Designing a minibinder against a DUF6285 protein

The target is a DUF6285 domain-containing protein from Pseudomonadota.

Target sequence: MLDQPRGTDILTAVSWLLRETLMPLLSANAAFQARVAANAIDLVAREISFGETVEREALARLQALLGRDGALEDLEAELSGRIRRGELDLQSPGLADHLWQTTLDKMKIDQPTYASYRRTLEARAGQQQPQKED

Starting binder: NRLEKLIAAREIRNYLGFLFVFGDVLSEEEKEEIKENIEEGLKEYFGISLDEFIKIAEKVASGEDGDDDDDIDDDVKELLEFLVEDGILFLGIA

Here is the predicted structure of the unmutated complex.
Amino acid sequence: MLDQPRGTDILTAVSWLLRETLMPLLSANAAFQARVAANAIDLVAREISFGETVEREALARLQALLGRDGALEDLEAELSGRIRRGELDLQSPGLADHLWQTTLDKMKIDQPTYASYRRTLEARAGQQQPQKED
Amino acid sequence: NRLEKLIAAREIRNYLGFLFVFGDVLSEEEKEEIKENIEEGLKEYFGISLDEFIKIAEKVASGEDGDDDDDIDDDVKELLEFLVEDGILFLGIA
């Protein structure tokens, strides 16, 4: 059992301290560097927060796509090799979906506010929303 | 500085993946913005242009030259790992 508050709560607090308390007290160059540090801390907090789920879901997609179990790293290597040898392509069942979801997951962790990424997410969500039944 | 280079490496790899996988649904303006971000990071922190990086990636995808692996900068090799690991490079998207 990991303790409370969680490490990601502490990281978020450090990021807030950098942005809200320290940056206003710093020169322009030092404030820019503090913002870079705050952004990096937020990235790490998101990786810690989402990493297990992202990797578990990627593993499940790969197991279904490749028809076997294995460690995530091993299945990723097999996928890459089969694509390289021409055994899989974008018309293979599940490959395009896996690449799409993997790419979106990486952006969720690294750059969740990037405009083109958010527009892409909104387009997918709109396609999946059911109409009201009433 | 070193922190900036680490962040740039993550961003470049993610931008390339996004461009390659979602290129067909991105506008020309969105693609150009992504390419400009990649170019800026490559020039500032890795000392190469996007065109140079793509040529290296195409060589890796084709398998034409195994001897040049020692001539490729270690930092650039690390950037290519994303495209090789996901198999995106071998789909012929680049």

All structures and binding effects here are computed rather than measured, and may be mistaken.

Q: What happens when the binder's helix 5 takes the substitution L91D?

A: The variant scores below the starting design, which stays the lead. Leucine rests against the target's I83 and L90, while aspartate leaves them for R84. A charged group probably suits this greasy patch poorly.

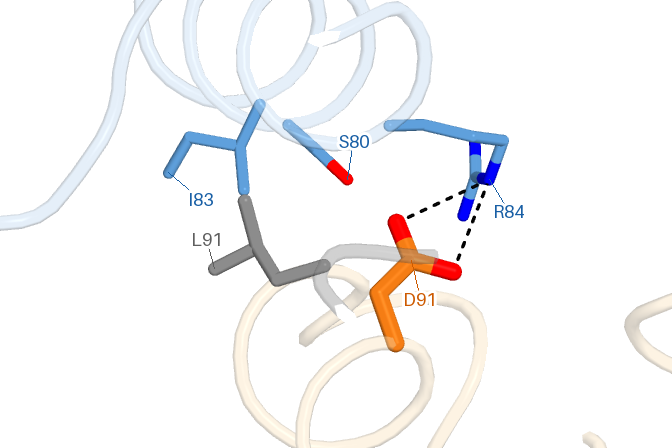
L91D, with the old binder overlaid, near target S80, I83 and R84; old side chains are gray, new ones orange and target residues blue. The close-ups each come from a single predicted structure, whose polar contacts are dashed; a bond that most other predictions lack is treated as absent in the text.

Q: How does the binder fare with E33A in helix 2 and G87T in a loop?

A: It scores above the start and becomes the current lead. Alanine gives up a hydrogen bond to target Y114, and threonine makes no steady contact where glycine grazed target S80 and I83. Neither explains the gain directly, though binder N14 and F18 now reach target M107.

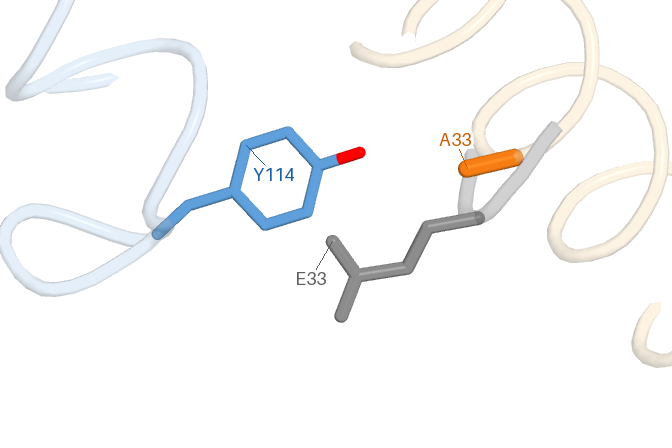
E33A beside target Y114.

Q: What about F18L in helix 1, with E30F and I34L in helix 2?

A: The modelled interaction gets much weaker, so the lead stands. Leucine at 18 keeps target T103, M107 and T120 but loses S116 and Y117. F30 lies against target S116 and R119, but cannot form glutamate's salt bridge to R119. Position 34 stays peripheral. Either loss could matter.

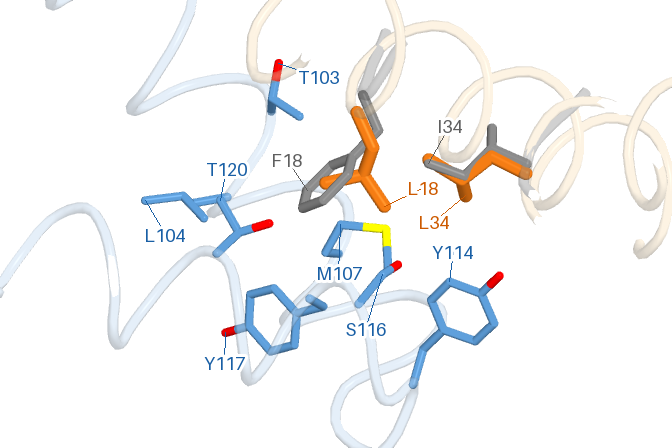
F18L and I34L among target residues including M107, Y114 and Y117.

Q: How do F22L, in the loop after helix 1, and L89Y, in helix 5, compare?

A: They score below the current lead and are dropped. The smaller L22 retains target W100 and T103 but misses L104 and T120. Y89 keeps target I83 and L99 but loses L79. Thinner hydrophobic contact at either site may be responsible.

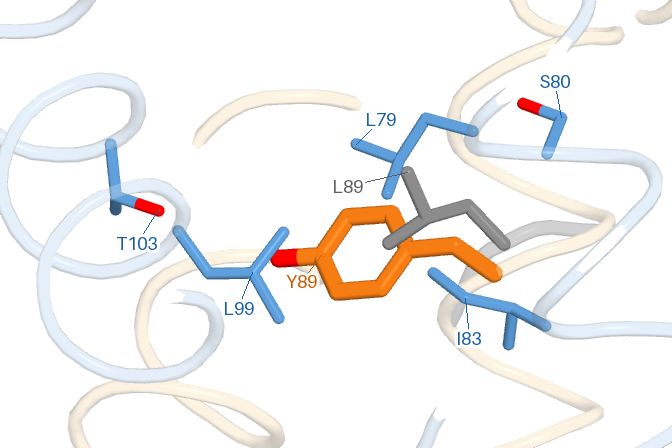
L89Y near target L79, I83 and L99.

Q: What follows from R10E in helix 1 together with L89F?

A: The pair is predicted to be very harmful and is discarded. In the lead, R10 forms salt bridges with target E47 and D110, and L89 touches target L79, I83 and L99. The variant cannot be placed reliably. Repulsion between E10 and those acids is a plausible cause, though L89F may contribute.

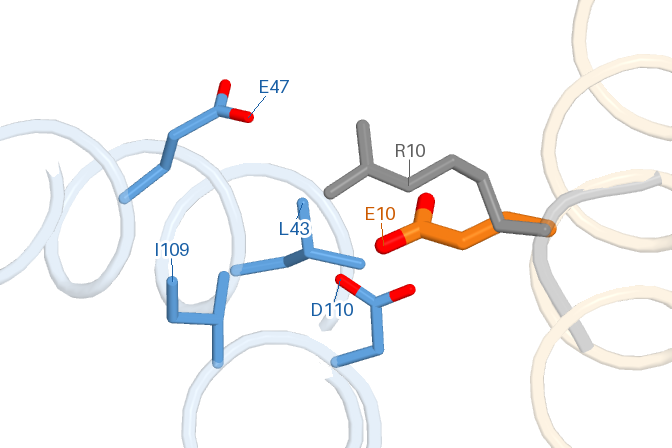
R10E overlaid on the earlier design's pose, near target E47 and D110.

Q: Suppose two side chains are shortened, by E11D in helix 1 and I88V in helix 5?

A: The modelled interaction weakens, and neither is kept. D11 hydrogen-bonds to target Q111, which glutamate leaned against, and V88 still meets target R84. The cost may be indirect, since binder N14 loses its bond to Q111 and F18 leaves target M107.

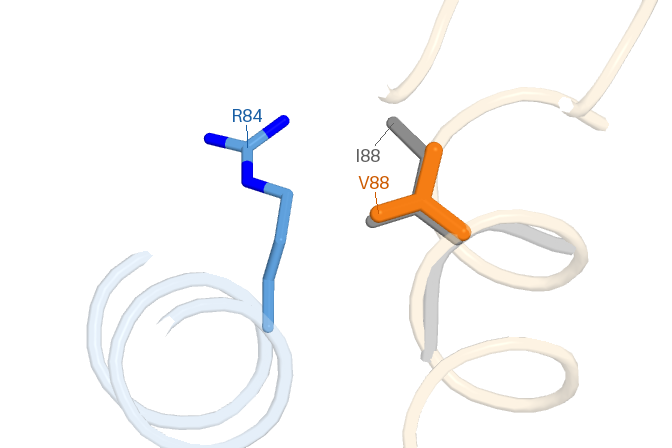
I88V next to target R84.

Q: What do F18M, F22R and, in helix 2, N37D do together?

A: This variant scores above the current lead and replaces it. Flexible M18 trades target T103 and T120 for W100, keeping M107, S116 and Y117. R22 retains only W100 from phenylalanine's broad patch. D37 hydrogen-bonds to target Y114, which asparagine merely brushed. That bond may help, but the credit cannot be divided.

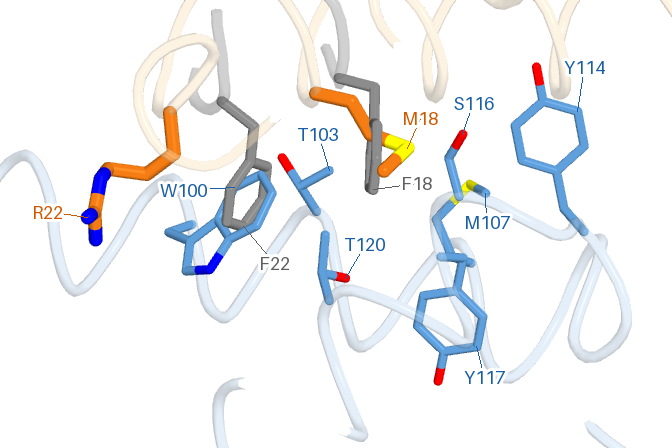
F18M and F22R among target residues including W100, M107 and Y117.

Q: What if T87G restores the binder's original loop glycine?

A: The substitution is predicted to be helpful and joins the lead. Glycine itself only skims target S80 and I83, but binder V84 regains its backbone hydrogen bond to S80, and R13 gains a bond to target T103. Glycine's flexibility may let the loop settle. In hindsight, the earlier gain probably came from E33A.

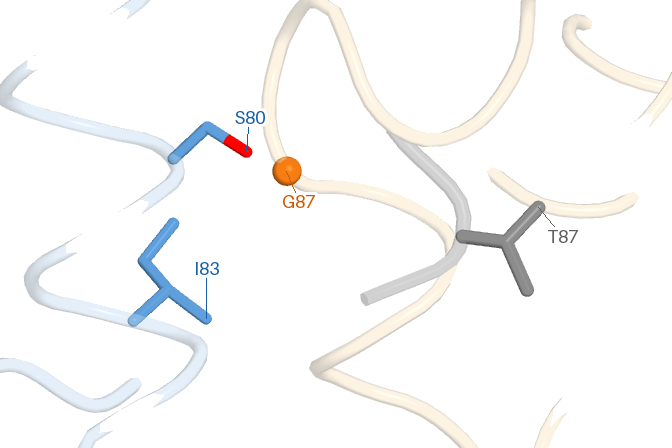
T87G, with the old binder overlaid, near target S80 and I83.

Q: How does R13L in helix 1 work out alongside L26W in the following loop?

A: The result scores below the current lead, which stays. W26 reaches target W100, S116, R119 and T120, well beyond leucine's fleeting contact. However, L13 loses arginine's bond to target T103 and its contact with K106. That loss may outweigh the added surface, or tryptophan may crowd its neighbors.

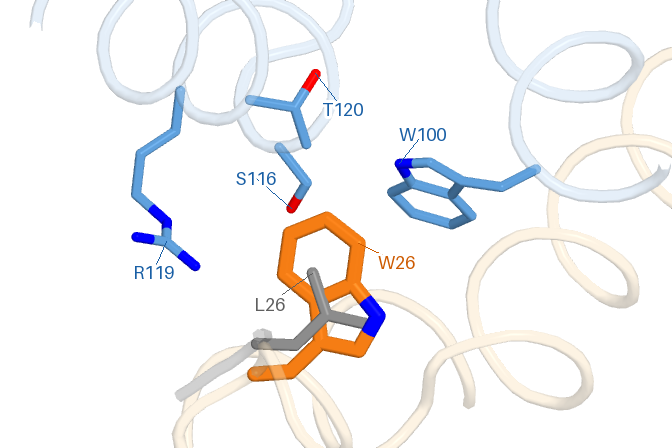
L26W beside target W100, S116, R119 and T120.

Q: Consider M18Y, with V84S in helix 4 and D86Y in the loop beyond it. What is the effect?

A: The set is predicted to be harmful and is left behind. Y18 adds hydrogen bonds to target T120 and the S116 backbone, S84 preserves the backbone bond to target S80, and Y86 settles against target T102 and K106, which aspartate hardly reached. Yet binder R13 and V25 lose their bonds to target T103 and R119, so the new contacts may displace useful ones.

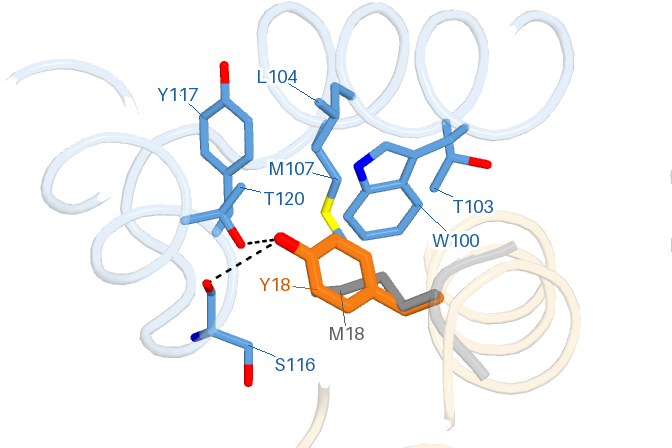
M18Y among target residues including W100, S116 and T120.

Q: Where do L26F and A33L leave the design?

A: They are predicted to be harmless but no real help, so the lead is unchanged. F26 gains contact with target W100, S116 and T120, while L33, like alanine, only grazes target Y114. More contact does not guarantee a better prediction.

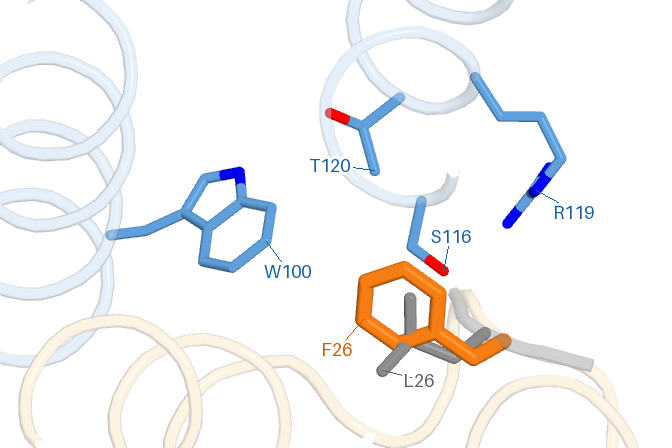
L26F near target W100, S116 and T120.

Q: What comes of E85K in helix 4 combined with L91Y?

A: The modelled interaction gets stronger, and both enter the lead. Y91 exchanges target I83 for L95 while keeping L90 and L99, a leucine patch that should suit a broad ring. K85 remains at the margin, though reversing its charge could help near target E76. Either may drive the gain.

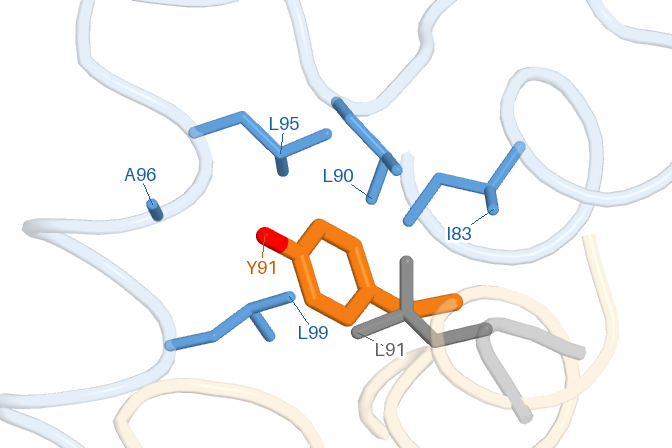
L91Y among target I83, L90, L95, A96 and L99.

Q: What does the binder make of R13S with F90D in helix 5?

A: It scores far below the current lead, and both are rejected. S13 hydrogen-bonds to target K106 but gives up T103. D90 forms a salt bridge with target R84, yet removes the ring that covered S80, I83 and R84. Binder E11, N14 and Y15 also lose hold of target Q111. The new polar links apparently cannot repay these losses.

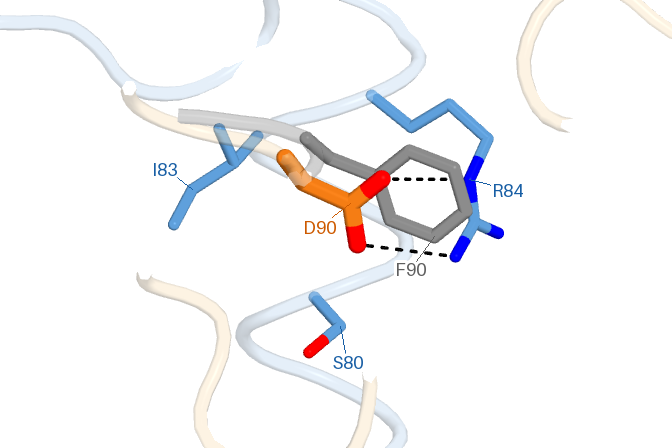
F90D beside target S80, I83 and R84.

Q: How about E4I in helix 1 plus R22V?

A: The variant scores about level with the current lead and is not adopted. I4 meets target V36, which glutamate scarcely reached, and V22 adds target T103 and T120 to W100. Binder R13 loses its bond to T103, so gains and losses may cancel.

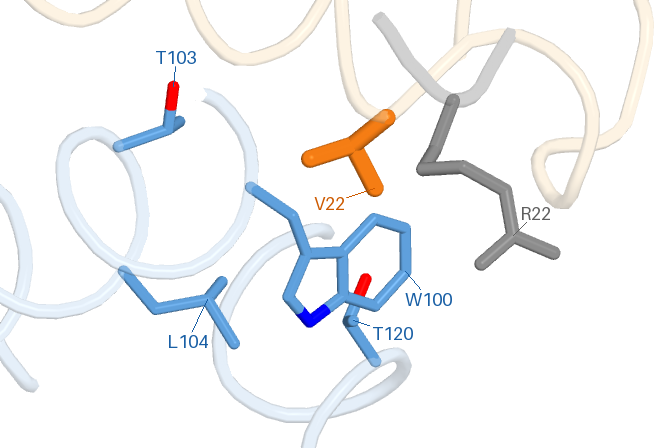
R22V near target W100, T103 and T120.

Q: What results from combining R10D, M18Y and E30Q?

A: The modelled interaction becomes far weaker, and the lead holds. No trustworthy arrangement emerges. The substitutions remove R10's salt bridges to target E47 and D110 and E30's to R119, and alter the residue facing target W100 and M107. M18Y previously allowed a defined complex, so the charge changes are likelier causes, especially another acid at 10.

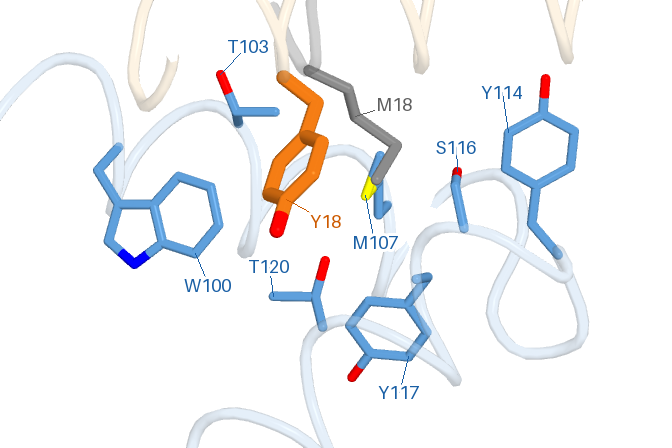
M18Y with target residues including W100, M107 and Y117.

Q: What is the effect of I34F with Y91D?

A: They score below the current lead and are not retained. F34 touches target Y114 as isoleucine did. D91 stays by target L90 and L99 but loses L95, again putting a charge near hydrophobic residues. Binder M18 also slips from target Y114 and S116, so the blame may be shared.

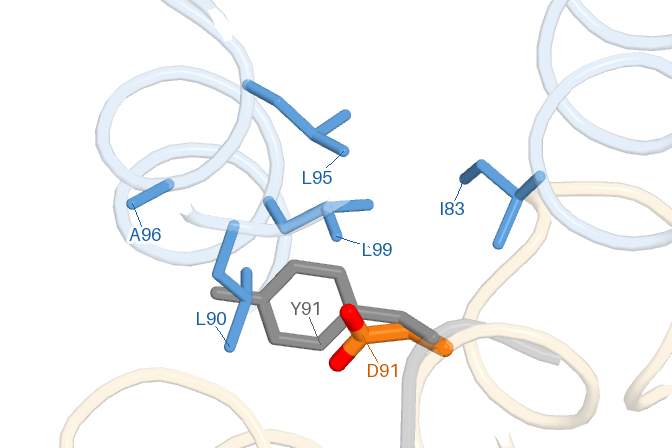
Y91D near target L90, L95 and L99.

The best design overall carries F18M, F22R, E33A, N37D, E85K and L91Y. It scores far above the start, with a confidently predicted interface.

Final binder: NRLEKLIAAREIRNYLGMLFVRGDVLSEEEKEAIKEDIEEGLKEYFGISLDEFIKIAEKVASGEDGDDDDDIDDDVKELLEFLVKDGILFYGIA

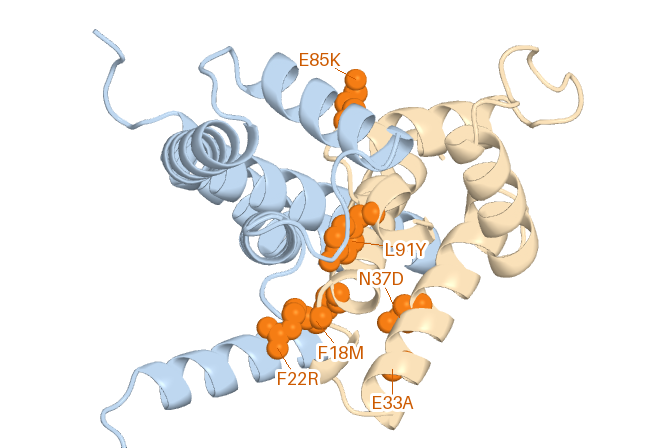
The final complex, with the target pale blue, the binder pale orange and side chains that differ from the start as orange spheres.

The predictions favor a binder that pairs charges with the target and covers its hydrophobic patches. Binder R10 faces target E47 and D110, E30 faces R119, and D86 faces K106. Polar R13, N14, Y15 and D37 supply hydrogen bonds to target T103, D110, Q111 and Y114. Methionine at 18 spans target W100, M107 and Y117, while aromatic F90 and Y91 cover target I83 and the L90, L95 and L99 patch. Glycine is preferred over threonine at 87, and position 22 appears tolerant.

The predictions disfavor aspartate at 91 most directly. On evidence from combined substitutions, they also argue against acids at 10 or 90, removing R13 or E30, and replacing L89 with an aromatic residue. Extra bulk at 26 brings no predicted benefit in the combinations tried.